Scientist: How does a nanobody grip a surface that mixes charged side chains, hydrophobic patches and exposed loop backbone? That is the problem at this site on an endonuclease.

The target sequence is: MRFFCLHMHSLELCETLYAEFGPQHWWPGETPFEIIVGAVLTQNTAWSNVENAIANLKRARLLTPTKLARAPLSKIRAAIKPSGYYNQKALRIKKIAQYLAKNYGDDLTRFLSQPVCSLRHEVESWKGVGPETRDSILLYAAQKPVFVIDAYTVRVAGRMGMTDKRAYRELQAFFESSLPKNPRLFNEFHALLVHLGKNYCRKTKPLCASCPVKTRCRRRIRR

The starting nanobody is: EVQLVESGGRLVRTGGSLRLSCAASGFIFSIFKMGWFRQAPGKEREVVAAIMLEVDLTWHADFVKGRFTISRDNAKNTVYLQMNSLKPEDTAVYYCAADVGFLYKPKPEAYNYWGQGTQVTVSS

In silico complex, binder last:
């Protein structure tokens, strides 16, 4: 049996979750700059808090590179307060806005259309942007075929026994080597994994009996 | 721009089968996802099925699962809806829709392009 495998393949998992959950409609945003700011704001906070912070920035008409770059730091902090860590985050998004406004203005087409290696190098230079935030910008704002690893990805992949890799780069390489290099597929699959991790494969008291992948899951759940 | 043309809607008996077709033309390689929707008189439009092109991931609404199947023909840029075990409740205008992906939208569930629709009538 050529494809007999004790581990569920990444594409099989994606197919199963899409068939079960359907389109996830992720990442919501009206502009790429909104997505870039959102990726920074979502650090260590729930998405609903990011939505509130983004709404405040929109009300204040700050959500462009030039407007955010010129805004007083105190005004930015007040707007993003719902996202938590707002002193650090306000400085980060203002610096990013200053960088983008200086080099690209408000039309980010040239920035986002760069080859993935060049774009990654620029985004890595931004203070306070780690691998998850970097790759979220590459995937969701720039539509590059870069798979995002988060806590849901690590938990689901580990518990299902898909791989013993847990380090960011190793787990990312595992998914990227086992999927077609398609940013729309990566976008959808990442959202489906979040859905699975939130509603079934929960950190505590997972709902394995009702889990749509229970028959293929190795249940490698640590106490 | 993308144009979508549905065909195949007609009158069929309860328990019958029908295949709808949606031919896409224009700037078609920008299309990420296609879907079938339906609207019965006096009701809101509802999603029936979706397919992610390139990778052939499919989804069907619960009210048609096991009866309807979305599929595609890459050579003809055509998406199908095979409709089996038809019921009078399936009577509606059926619409094909295309989503061109990461075009930033006010509503992430919105589709960019729509066909004009094809009538399906299921008689008792």

Colleague: It has to cover nonpolar surface without stranding polar groups away from water. Every structure and binding change here is a computational prediction, not an observation. Residues are numbered sequentially along each chain, not by an antibody scheme.

Scientist: The first design puts valine in place of Glu54, a CDR2 residue that hydrogen-bonds to the target's Asn182. What happens?

Colleague: It is predicted to bind more tightly and becomes the baseline. Valine rests against Asn182, the binder's Val55 gains contact with target Leu11 and Pro180, and its Asp99 forms a salt bridge with target Arg184. A small, uncharged side chain may let the loop settle against this partly hydrophobic patch.

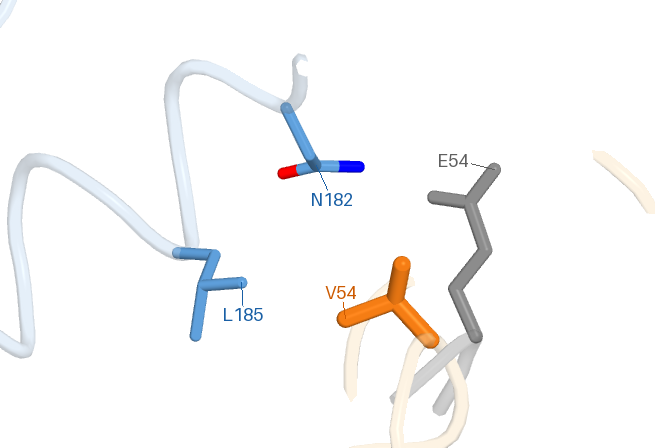
Valine (orange, new) in place of Glu54 (gray, old), with target Asn182 and Leu185 in blue. Dashes in these pictures mark polar contacts in a single prediction; a bond that most other predictions lack is treated as absent in the text.

Scientist: In CDR1, Phe32 lies against target Arg184 and Leu185. What about tyrosine in its place?

Colleague: That brings a predicted gain, and Tyr32 is carried forward. It keeps the Arg184 contact but not Leu185, while the binder's Asp99 and Gly101 lose their polar bonds to Arg184. The hydroxyl may suit these polar surroundings, but the contacts do not explain the gain.

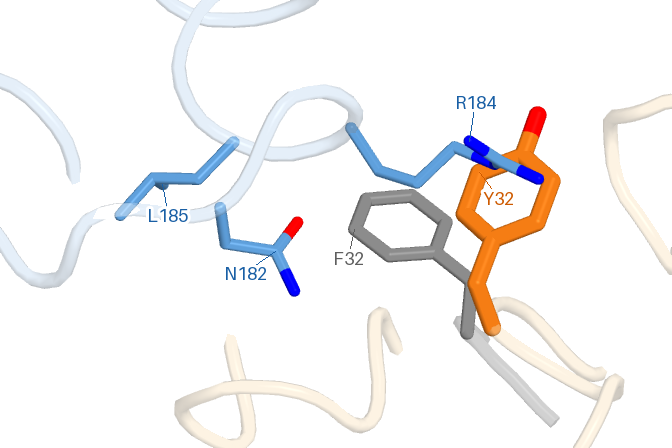
Tyrosine in place of Phe32, with target Asn182, Arg184 and Leu185.

Scientist: Suppose glycine goes in place of both Val55, which touches target Leu11 and Leu185, and Phe102 in CDR3, which touches target Gln143.

Colleague: The predicted loss is large, so the baseline stays. No reliable bound arrangement emerges. Glycine removes hydrophobic surface and loosens loops, and either replacement could be responsible.

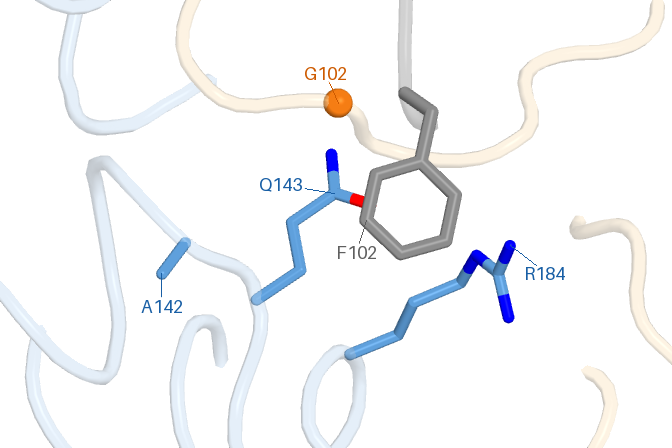
Glycine in place of Phe102, with target Ala142, Gln143 and Arg184.

Scientist: What about tryptophan in place of Pro106 and arginine in place of Pro108? In CDR3, Pro106 grazes target Glu30, while Pro108 meets target His25 and Pro28, with a backbone hydrogen bond to His25.

Colleague: This design is predicted to bind more weakly and is dropped. The nanobody shifts. Tryptophan reaches target Pro32, Thr109 and Leu112, arginine finds no lasting partner, and the binder's Tyr104 loses target Glu30, Thr31 and Pro32. The bulky ring may displace Tyr104, or the prolines may help shape the loop.

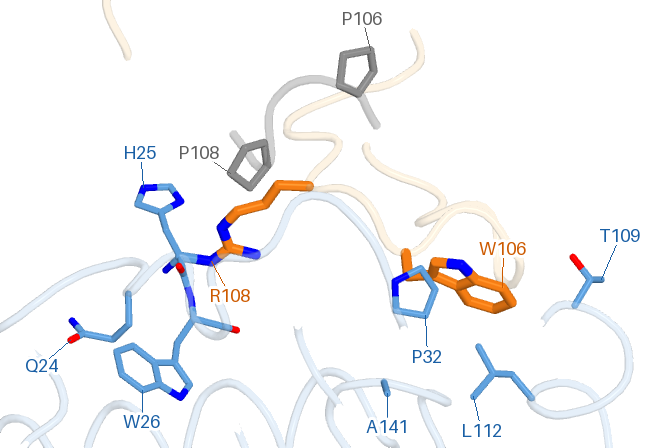
Tryptophan in place of Pro106 and arginine in place of Pro108, with the old binder overlaid on the new pose, near target His25, Pro32, Thr109 and Leu112.

Scientist: And glutamate in place of Lys105, a CDR3 residue that only brushes target Gly29 and Glu30?

Colleague: It is predicted to bind far more weakly and is set aside. The nanobody has no dependable placement. Repulsion between the new carboxylate and Glu30 is a plausible cause, since charge acts even without close contact.

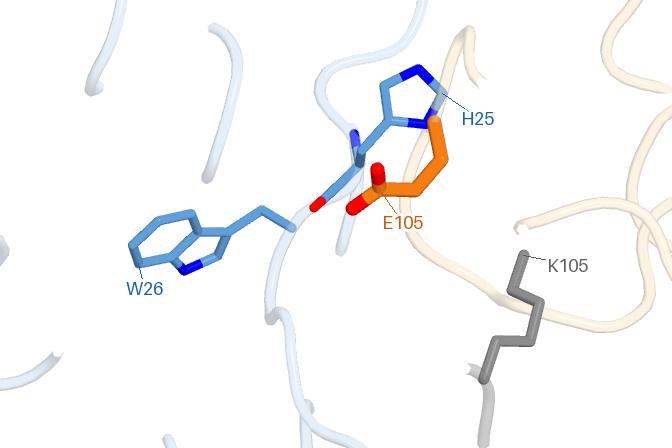
Glutamate in place of Lys105, overlaid on the earlier pose, with target His25 and Trp26.

Scientist: Next comes phenylalanine in place of Thr58, which skims target Tyr18 and Ala19 from CDR2, with serine in place of Phe102, the partner of target Gln143.

Colleague: A large predicted loss follows, and neither is kept. Phe58 still only skims the target, Ser102 holds no stable contact, and the binder's Pro108 stops resting against target His25. Losing the ring at 102 seems the likelier cause, though the replacements are not separated.

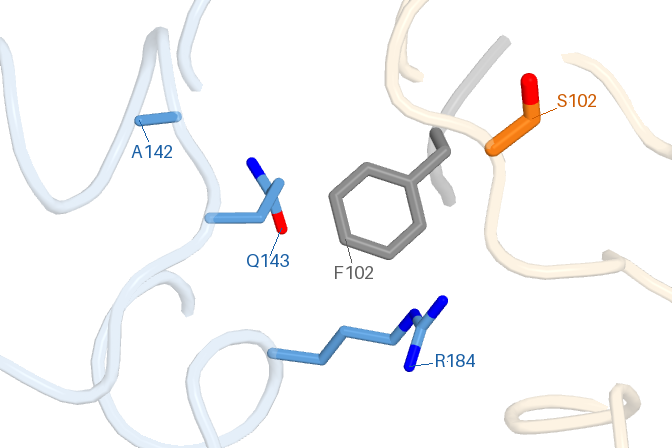
Serine in place of Phe102, with target Ala142, Gln143 and Arg184.

Scientist: What does lysine do in place of Gly101, which sits in CDR3 just within reach of target Gln143 and Arg184?

Colleague: Predicted binding is essentially unchanged, so glycine stays. Lysine makes only glancing contact with Arg184, and the binder's Val55 loses target Leu11. There seems to be room for a side chain, but little for this one to grip.

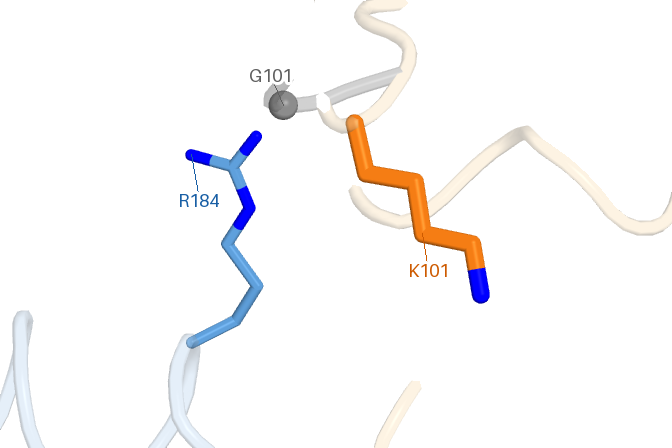
Lysine in place of Gly101, with target Arg184.

Scientist: Also in CDR3, take glutamate in place of Asp99, which now has no consistent target partner, and serine in place of Lys105, which brushes target Gly29 and Glu30.

Colleague: The pair is predicted to bind more tightly, and both join the baseline. Glu99 has no regular partner either, but the backbones of Ser105 and target Gly29 form a hydrogen bond, and the binder's Gly101 backbone bonds to target Arg184. That suggests a better-seated loop, though neither replacement can take sole credit.

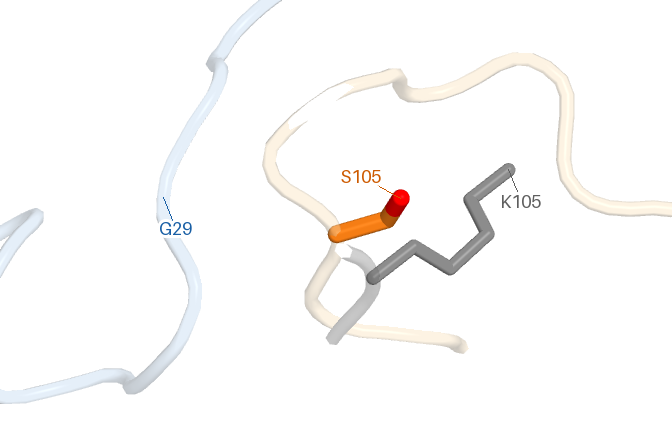
Serine in place of Lys105, with target Gly29.

Scientist: What if lysine returns in place of Ser105, with its backbone bond to Gly29, and threonine goes in place of Val100, a CDR3 residue without a settled target contact?

Colleague: The result is a predicted loss, and the baseline holds. Lysine keeps the Gly29 bond, so that bond does not require serine. Thr100 grazes target Arg184, and the binder's Tyr32 hydrogen-bonds to it. Leu103 takes over target Gln143 and Arg184 from Phe102, while Pro106 leaves target Glu30. Either replacement might drive this apparently less favorable rearrangement.

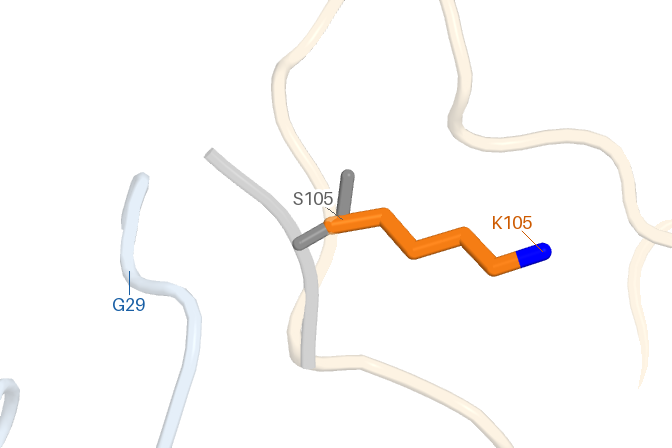
Lysine in place of Ser105, with target Gly29.

Scientist: In the baseline, Phe102 lies against target Gln143 and Arg184. How does tyrosine fare in its place?

Colleague: Predicted binding is about level, and phenylalanine remains. Tyrosine keeps the same partners, which suggests that the ring does the work and the hydroxyl adds little.

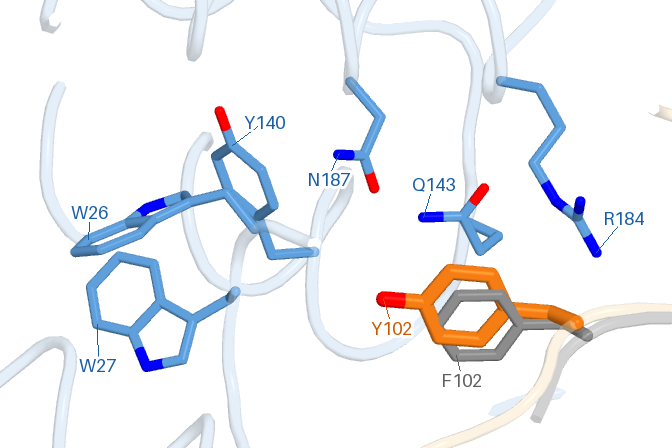
Tyrosine in place of Phe102, with target residues including Tyr140, Gln143 and Arg184.

Scientist: Consider leucine in place of Trp59 and lysine in place of Tyr104. From CDR2, Trp59 covers target Tyr18, Gly22 and Pro23. From CDR3, Tyr104 meets target Glu30, Thr31, Pro32 and Ile35, and hydrogen-bonds to the Ala141 backbone.

Colleague: That design is predicted to bind much more weakly and is discarded. No trustworthy complex emerges. Leucine probably cannot match tryptophan's broad face, and lysine would bring charge into a partly nonpolar niche, but their shares of the loss are unknown.

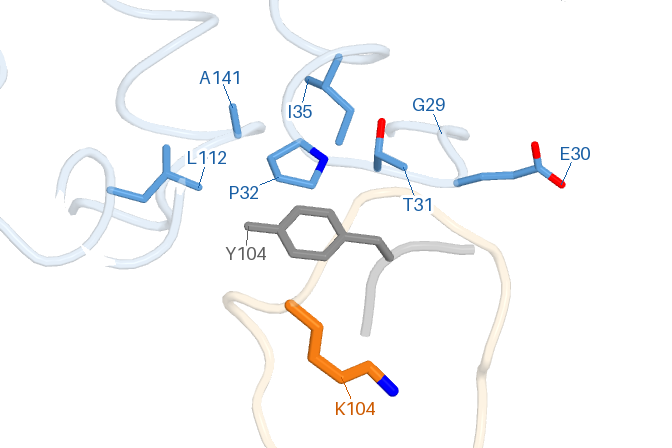
Lysine in place of Tyr104, overlaid on the earlier pose, with target Glu30, Thr31, Pro32, Ile35 and Ala141.

Scientist: In CDR2, what about glutamine in place of Met52 and methionine in place of Leu57? Met52 touches target Tyr18, Arg184 and Glu188, and Leu57 touches target Glu15 and Tyr18.

Colleague: Together they give a large predicted loss and are not retained. The nanobody docks differently, with Gln52 just reaching target Leu11 and Glu15, and Met57 against target Glu12 and Glu15. Neither holds Tyr18, so the original hydrophobic pair may anchor the binder around that ring.

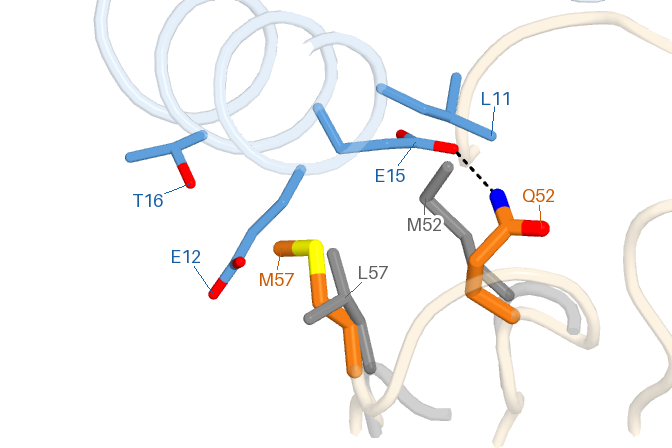
Glutamine in place of Met52 and methionine in place of Leu57, with the old binder overlaid on the new pose, near target Leu11, Glu12, Glu15 and Thr16.

Scientist: Suppose phenylalanine goes in place of both Tyr32, against target Arg184, and Tyr104, which fills the niche around target Pro32 and bonds to Ala141.

Colleague: It is predicted to bind more weakly, so both tyrosines stay. The rings keep their neighbors, but the Ala141 hydrogen bond disappears. The binder's Phe102 also loses Arg184, while its Val54 gains target Leu185. The missing bond may matter, but the earlier single replacement already favors tyrosine at 32, so that reversal could account for the loss.

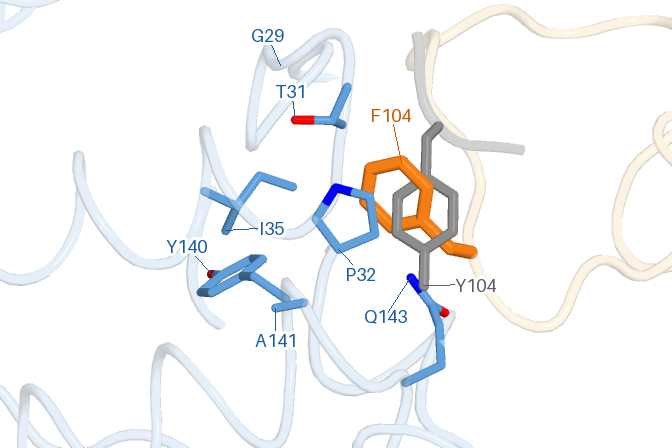
Phenylalanine in place of Tyr104, with the old binder overlaid on the new pose, near target Thr31, Pro32, Ile35 and Ala141.

Scientist: And histidine in place of Leu103, a CDR3 residue with no persistent target contact?

Colleague: There is no appreciable predicted change, and leucine stays. Histidine does not engage the target either, so this side chain probably faces away.

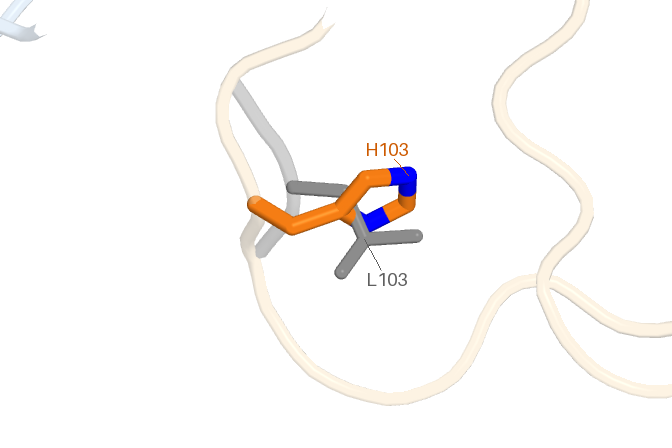
Histidine in place of Leu103, with no target residue close enough to draw.

Scientist: Which design is best overall?

Colleague: The one with tyrosine in place of Phe32, valine in place of Glu54, glutamate in place of Asp99 and serine in place of Lys105. It is predicted to bind far more tightly than the start, and its interface is modelled with confidence.

Its sequence is: EVQLVESGGRLVRTGGSLRLSCAASGFIFSIYKMGWFRQAPGKEREVVAAIMLVVDLTWHADFVKGRFTISRDNAKNTVYLQMNSLKPEDTAVYYCAAEVGFLYSPKPEAYNYWGQGTQVTVSS

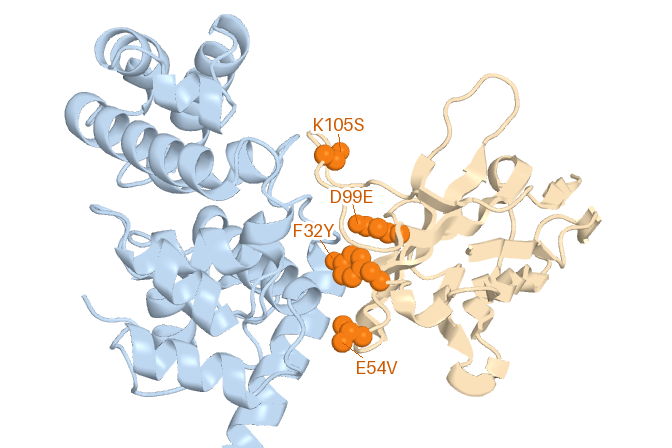
The final complex, with the target pale blue, the binder pale orange and side chains that differ from the start as orange spheres.

Scientist: So what does this target want from a binder?

Colleague: The predictions favor a hydrophobic CDR2, with Met52, Leu57 and Trp59 around target Tyr18, and valines at 54 and 55 near target Asn182 and Leu185. They favor tyrosine at 32 against target Arg184, phenylalanine or tyrosine at 102 against target Gln143 and Arg184, and Tyr104 reaching the target's Ala141 backbone. Support for several of these comes only from paired replacements.

CDR3 also binds through its backbone at 101 and 105, and does best with Glu99 and Ser105 together. Positions 101 and 103 show some tolerance. The predictions argue against an acid at 105, against replacing both prolines at 106 and 108 with bulky residues, and against trading the hydrophobic and aromatic anchors for small or strongly polar side chains.